Interviewer: How does a binder cover a patch of oily and aromatic side chains while accommodating the charges along its rim? That is the problem posed by this site on a bacterial transcriptional regulator.

The target sequence is: MASSEFSAQAIRIFKALSDPTRYQMVRMLLNCNELGCVEFEKAFELSKPAMSHHYRVLENAGLLSSRKEGAYVYFRLDKERLERFLPGFDQAHL

The starting design, a two-helix minibinder of 65 residues, is: MSEELLRELDRLERTILAIFAEDYERELRIARVILGSEELAREVERKARARKRTFREAMRRLREQ

Predicted starting complex, target first:
């Protein structure tokens, strides 16, 4: 039961990482505590709806959370969750 | 774990490893060709090996559950 739920969550995380853009977004956030929409839009040549899709997929996997500050949206990576499902992955990017 | 789930894990593993490989090739080209730095190239290779190792271990553990 707990093992079945762990497996389901791991698969959701791996699906979220199985895209070059989302993988790079995660890498960027491993180096920073927070990044805004502006930073991601500068890094990728994608439309706003395409970027919103990526935020949604990462958020649905529980890897990404957001907050608003005025007109800006900022994103954080849940590093503890990533470590739970991919132990040592953060260190592999240092 | 069902046969269908195991096949899905195999597809995910291949996809993610392909992403790692493309990143490695691009980063290596930048380090060696554009920046002319063997020091950066060695770091790119070390990190690429570590990413692959940590991901394969995670996949192994998942399949064992």
């Amino acid at each position: 039961m707990a093992s079945s739920e762990f497996s389901a969550q791991a698969i959701r995380i791996f699906k979220a990482l199985s895209d070059p853009t989302r993988y790079q977004m995660v890498r960027m956030l491993l180096n920073c505590n927070e990044l805004g929409c502006v930073e991601f839009e500068k890094a990728f040549e994608l439309s706003k709806p395409a970027m919103s899709h990526h935020y949604r997929v990462l958020e649905n996997a529980g890897l990404l959370s957001s907050r608003k500050e005025g007109a800006y949206v900022y994103f954080r990576l849940d590093k503890e969750r990533l470590e739970r499902f991919l132990p040592g992955f953060d260190q592999a990017h240092l | 774990m069902s046969e269908e789930l195991l096949r899905e894990l195999d597809r995910l593993e291949r996809t993610i490893l392909a992403i790692f490989a493309e990143d490695y090739e691009r980063e290596l080209r930048i380090a060696r060709v554009i920046l002319g730095s063997e020091e950066l190239a060695r770091e790119v290779e070390r990190k690429a090996r570590a990413r692959k190792r940590t991901f394969r271990e995670a996949m192994r553990r998942l399949r064992e559950q």

Designer: Every structure and binding change here comes from computation, and none is measured.

Interviewer: Take L9M/M59R. L9, on binder helix 1, touches target I11, and M59, on helix 2, touches target F14.

Designer: That is expected to reduce affinity greatly. Binder M9 reaches both target residues, but binder R59 hardly meets the phenylalanine. A charge probably suits this oily patch poorly, since burying it means giving up surrounding water, though either edit could be responsible.

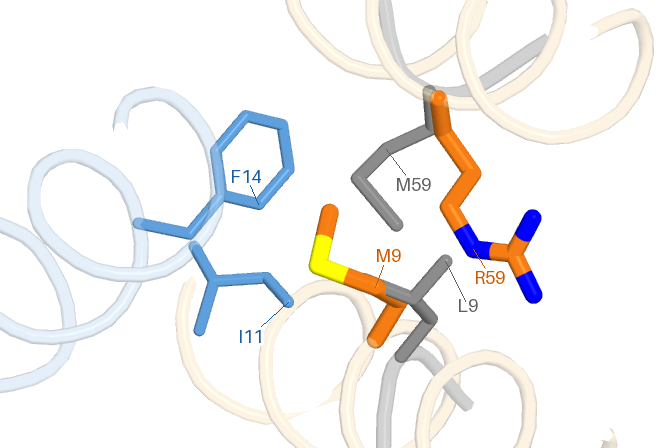
L9M/M59R beside target I11 and F14, with old side chains gray, new ones orange and target residues blue. Only one of the repeated predictions is pictured each time, with dashes for its possible hydrogen bonds; only those that persist from model to model count as bonds in the text.

Interviewer: What about F55M/A58F? On helix 2, F55 rests against target F14, and A58 against target L86.

Designer: A large reduction in affinity is expected. Both contacts survive, and binder F58 also reaches target F14, while binder T54 leaves target G88. The contacts alone don't explain a loss of this size.

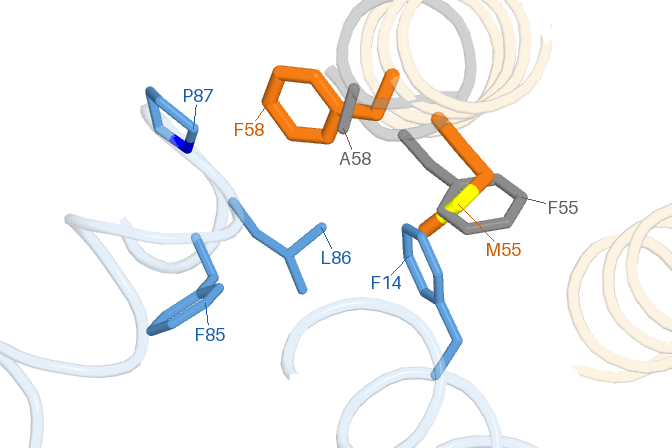
F55M/A58F with target F14, F85, L86 and P87.

Interviewer: And I19G/K47R? I19, on helix 1, covers target S18, D19, P20 and Y23. K47, on helix 2, hydrogen-bonds to the backbone of target L94.

Designer: This is expected to reduce affinity. The binder sits differently, its G19 only grazing the target and its R47 finding no steady partner. Glycine removes a packing side chain and tends to loosen helices, which may contribute.

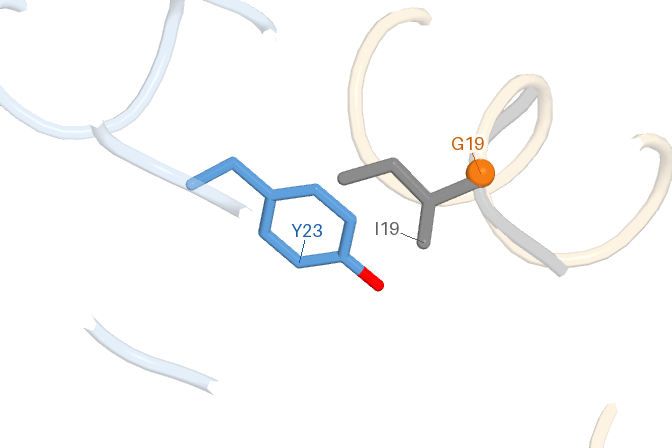
I19G near target Y23, with the old binder laid onto the new pose.

Interviewer: Suppose the pair is I19G/T54I, where T54 on helix 2 touches target G88?

Designer: Expected affinity is sharply reduced. Binder I54 spreads across target L86, G88 and F89, but binder G19 holds no lasting contact, and binder L12 comes away from target F14. Both designs with glycine at 19 fall behind, which suggests that the isoleucine there matters, although neither isolates it.

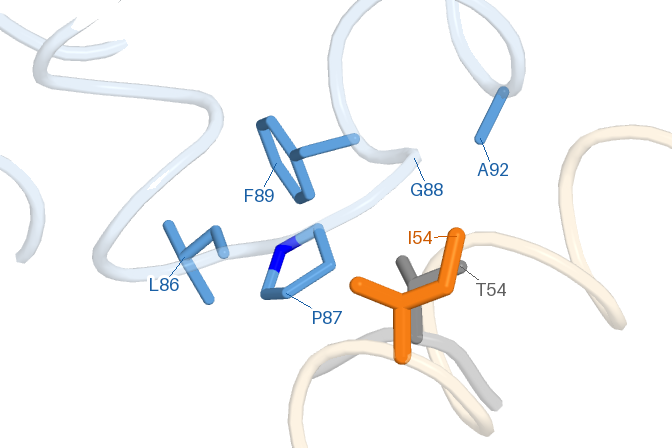
T54I with target L86, P87, G88, F89 and A92.

Interviewer: In L5E/M59V, the old L5 on helix 1 touches target I11, and M59 on helix 2 touches target F14. What follows?

Designer: The pair is expected to enhance affinity, so it becomes the reference, the design that further edits build on and are compared with. Both new residues keep those partners. Binder L9 moves from target I11 to F14, and binder I16 gains target L17. Glutamate generally suits the beginning of a helix, so helix 1 may settle better, but neither edit can take sole credit.

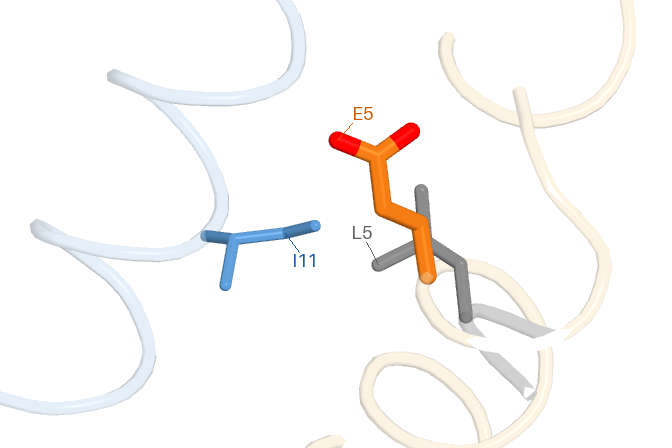
L5E beside target I11.

Interviewer: How does L9Y/R51L fare? Binder L9 now touches target F14. R51, on helix 2, lies against target A92 and H93 and bonds to the alanine's backbone.

Designer: It is expected to reduce affinity substantially. Binder Y9 bonds to the backbone of target S7 and I11, while binder L51 keeps its packing but loses its bond. Binder F20 and D23 both leave target Y23, so the bulky new tyrosine may be displacing helix 1.

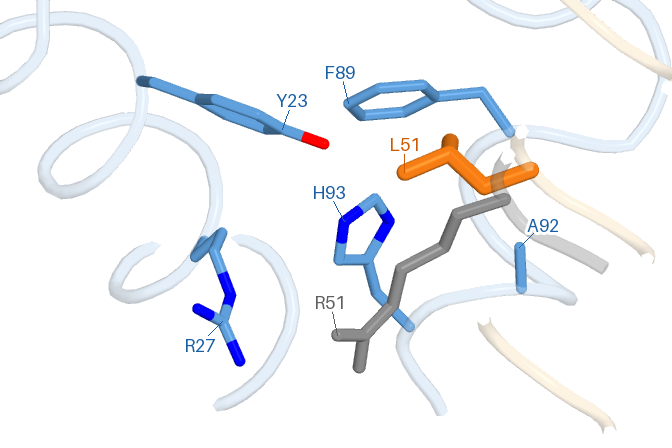
R51L among target Y23, R27, F89, A92 and H93.

Interviewer: Consider L12M/A58S. L12, on helix 1, lies across target F14 and K15, and binder A58 meets target L86.

Designer: Predicted affinity falls steeply. Binder M12 keeps its partners and adds target I11, while binder S58 only brushes the area around target L86. Serine's hydroxyl may suit that nonpolar spot poorly, and flexible methionine may fit less snugly than leucine.

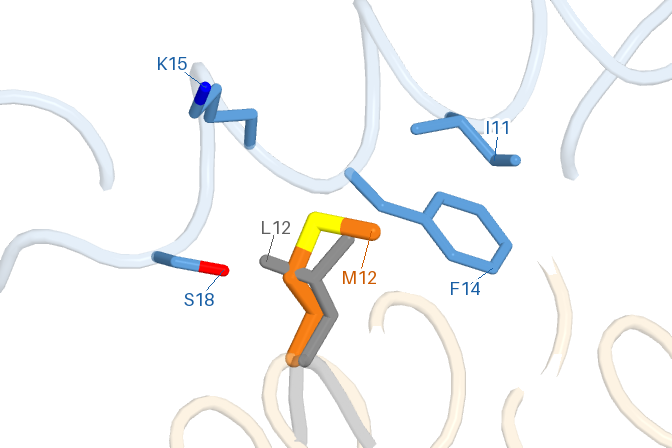
L12M with target I11, F14, K15 and S18.

Interviewer: What of M1R/I16G? M1, at the binder's tip, skims target S7 and I11. I16, in mid-helix 1, sits on target F14, L17 and S18.

Designer: Affinity is expected to be much reduced. The binder takes a different position, with both new residues making only glancing contact. Stripping away the central isoleucine may remove an anchor, though a part for the arginine can't be excluded.

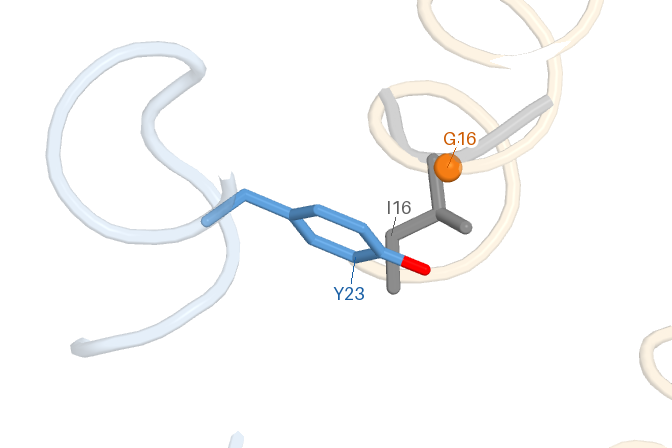
I16G near target Y23, with the old binder laid onto the new pose.

Interviewer: And L12K/R26K on helix 1? L12 touches target F14 and K15, and binder R26 lies near the similarly charged target R27.

Designer: These are expected to reduce affinity severely. The binder cannot be placed reliably, so its contacts are unknown. Plausibly, lysine at 12 brings an unwelcome charge against target F14 and K15.

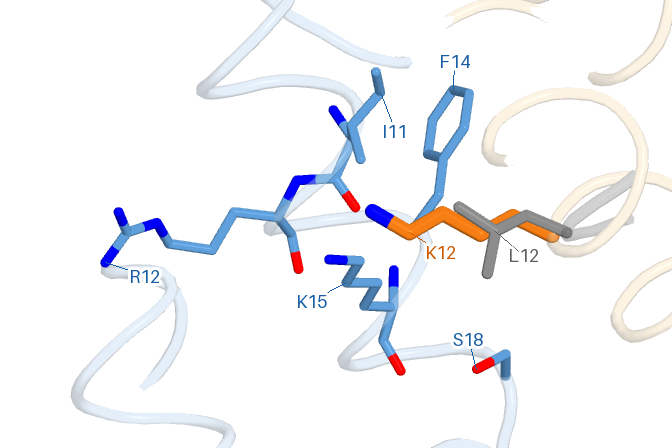
L12K laid onto the earlier design's pose, near target I11, R12, F14, K15 and S18.

Interviewer: V59I/Q65E alters V59, against target F14, and the binder's terminal Q65, which grazes target S3, F6 and S7. What happens?

Designer: Reduced affinity is expected. Binder I59 still meets target F14, and binder E65 skims only target S3. Such small contact changes leave the cause unclear.

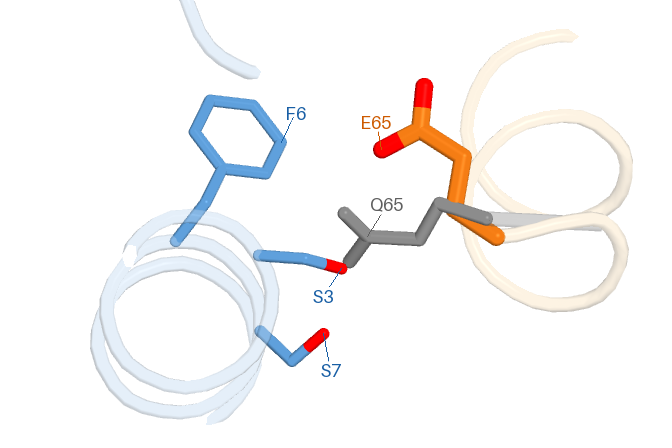
Q65E with target S3, F6 and S7.

Interviewer: How about E5I/D23N? Binder E5 touches target I11. D23, on helix 1, touches target Y23, hydrogen-bonds to target Q24 and forms a salt bridge with target R27.

Designer: Expected affinity is essentially unchanged, and the reference stays. Binder I5 scarcely reaches target I11, and binder N23 keeps only the tyrosine contact. The polar links seem dispensable, perhaps because water can replace them at the rim, unless the two edits offset each other.

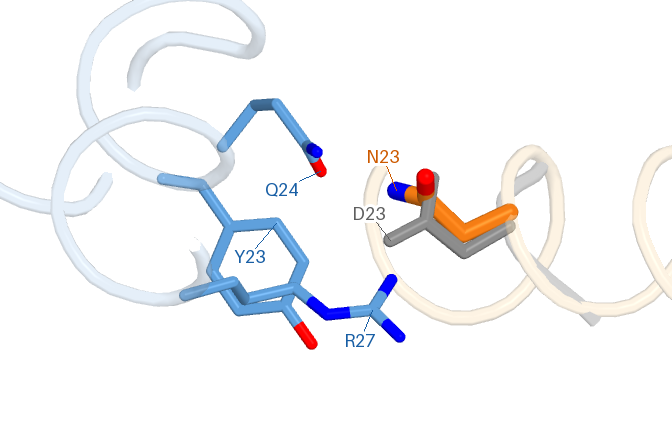
D23N beside target Y23, Q24 and R27.

Interviewer: Take E8W/F20Y, both on helix 1. E8 forms a salt bridge with target K15, and binder F20 leans on target Y23.

Designer: That is expected to reduce affinity markedly, and no dependable pose emerges. Tryptophan cannot keep the salt bridge, and tyrosine adds a hydroxyl that may be hard to bury. Either could be the cause.

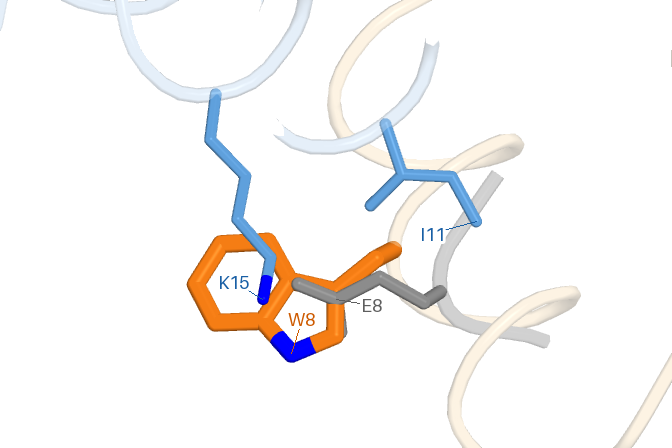
E8W with target I11 and K15.

Interviewer: Where does E5W/L62V lead? Binder E5 touches target I11, and L62, near the end of helix 2, rests on target F6, S7 and A10.

Designer: The pair is expected to reduce affinity. The binder shifts, with its W5 lying across target S7, I11 and F14 and its V62 moving over to target L86 and P87. Binder I16 loses target F14 and L17. The large ring may draw helix 1 out of place, or the shorter valine may fail to hold the end of helix 2.

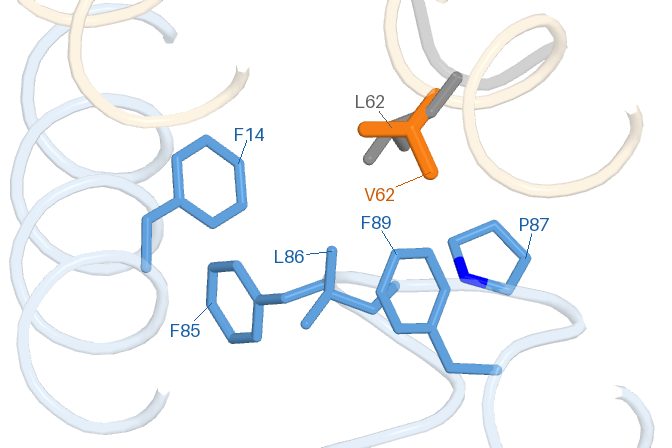
L62V near target F14, F85, L86, P87 and F89, with the old binder laid onto the new pose.

Interviewer: What does I19V/E27V do? Binder I19 spans target S18, D19, P20 and Y23, while E27, further along helix 1, pairs its charge with target R27.

Designer: A major reduction in affinity is predicted, with the binder's placement uncertain. Valine shortens one side chain and removes the other's charge, and their effects can't be separated here.

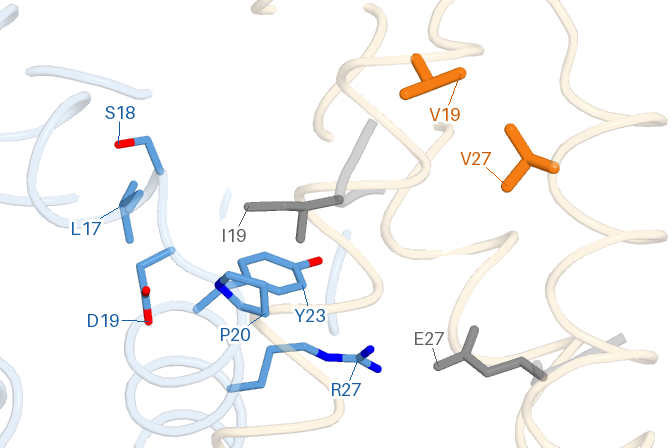
I19V/E27V laid onto the earlier design's pose, near target L17, S18, D19, P20, Y23 and R27.

Interviewer: And I19V/R51D? Binder I19 has those same partners, and binder R51 meets target A92 and H93, with its positive charge close to target R27.

Designer: This too is expected to reduce affinity greatly. Binder V19 keeps target D19, P20 and Y23 but loses S18. Binder D51 hydrogen-bonds to target Y23 and H93, while binder I16 leaves target L17 and binder K47 loses its bond to target L94. Every design that trims position 19 falls behind, so the isoleucine's full reach probably matters, though a second edit always accompanies it.

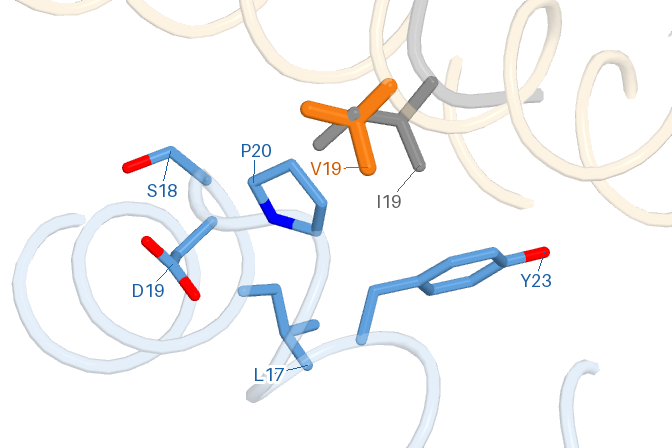
I19V with target L17, S18, D19, P20 and Y23.

Interviewer: Consider L12M/I16Y, a turn apart on helix 1. L12 touches target F14 and K15, and binder I16 covers target F14, L17 and S18.

Designer: Expected affinity drops heavily, and the modelled complex is too uncertain to read contacts from. Tyrosine may be too bulky for the middle of the interface. Methionine at 12 also appears in an earlier large loss, so it may share the blame.

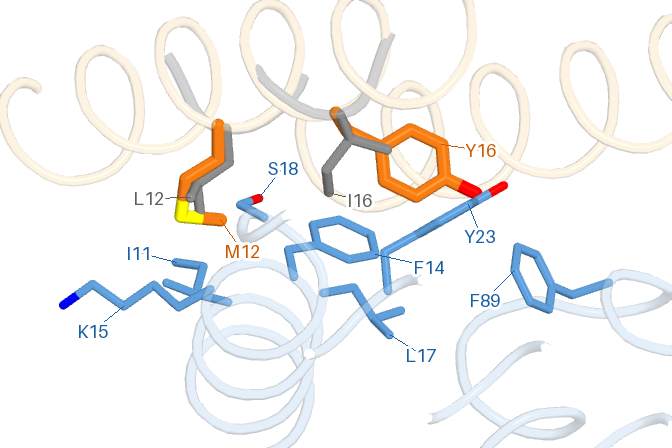
L12M/I16Y among target I11, F14, K15, L17, S18, Y23 and F89.

Interviewer: What about E27R/T54V? Binder E27 forms a salt bridge with target R27, and binder T54 touches target G88.

Designer: These edits are expected to enhance affinity, and the design becomes the reference. Binder R27 hydrogen-bonds to target Q24 and lies against target R27 despite their like charges. Binder V54 keeps target G88 and adds F89. Valine swaps threonine's hydroxyl for a methyl, which may suit that aromatic neighbor without the extra bulk of isoleucine. The new hydrogen bond may make up for the lost salt bridge, but each edit's share is unknown.

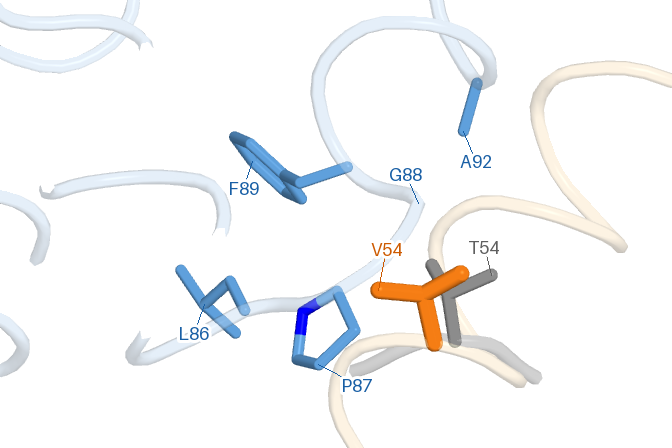
T54V with target L86, P87, G88, F89 and A92.

Interviewer: How does E8D/L62F compare? Binder E8 pairs with target K15, and binder L62 now touches target F6, S7, A10 and F14.

Designer: A reduction in affinity is expected. Binder D8 has no lasting partner, and binder F62 trades target F14 for I11. Aspartate keeps the negative charge but is a carbon shorter, perhaps too short to reach the lysine. The ring at 62 may also fit less well than leucine.

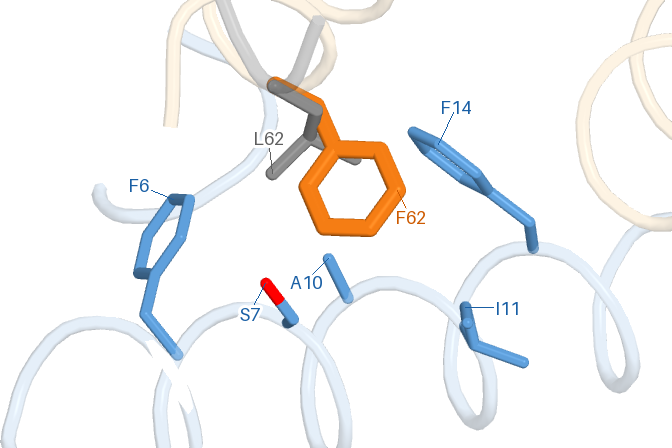
L62F with target F6, S7, A10, I11 and F14.

Interviewer: Take E5R/R51I. Binder E5 touches target I11. Binder R51 now lies against target Y23, F89 and H93, bonding to that tyrosine and to the backbone of target A92.

Designer: Affinity is expected to stay about level, so the reference holds. Binder R5 hydrogen-bonds to target S4 and S7 and touches A8 and I11. Binder I51 meets target A92 and H93 without the arginine's bonds. Gains at one position may balance losses at the other, or both edits may matter little.

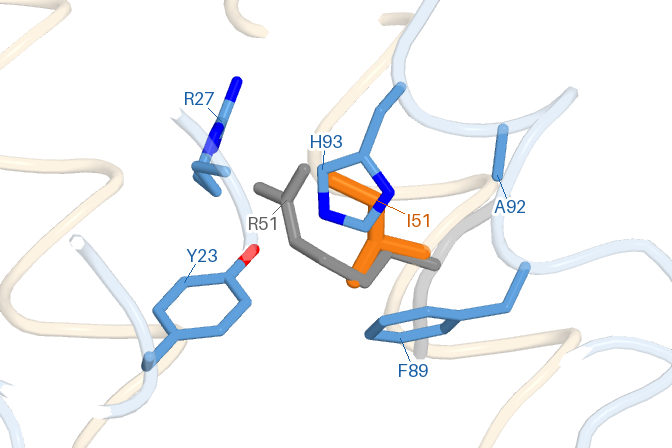
R51I among target Y23, R27, F89, A92 and H93.

Interviewer: Which design comes out best overall?

Designer: The one carrying L5E/E27R/T54V/M59V. It is expected to have far greater affinity than the starting design, and its interface is modelled with confidence.

Its sequence is: MSEEELRELDRLERTILAIFAEDYERRLRIARVILGSEELAREVERKARARKRVFREAVRRLREQ

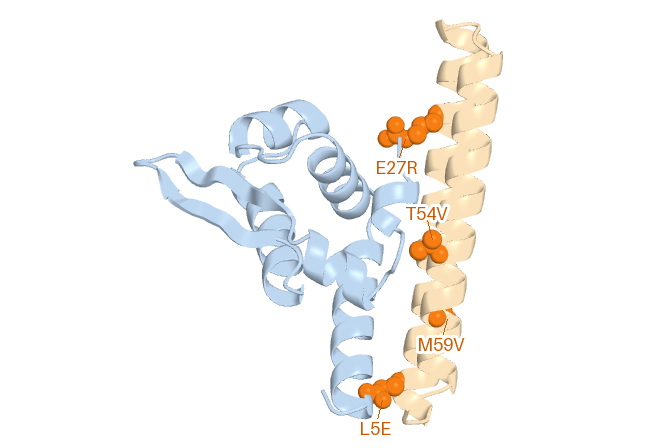
The whole final complex, with the target pale blue, the binder pale orange and the side chains that differ from the start as orange spheres.

Interviewer: What does this target want from a binder?

Designer: The predictions favor a closely fitted nonpolar stripe on helix 1, with binder L9, L12, I16, I19 and F20 covering the target from F14 to Y23. On helix 2, they favor F55 and L62 against target F14, valine at 54 against target G88 and F89, and modest nonpolar side chains at 58 and 59.

At the rim, they favor a glutamate at binder position 8 that reaches target K15, and hydrogen-bonding partners for target Q24. A salt bridge to target R27 from binder position 23 or 27 appears individually optional, and binder position 5 accepts either charge or isoleucine.

They disfavor shrinking binder I16 or I19, putting positive charges beside target F14, and adding bulky rings around that phenylalanine. Since the edits come in pairs, each preference is an inference, but the pattern suggests that keeping the central stripe seated matters more than adding contacts around it.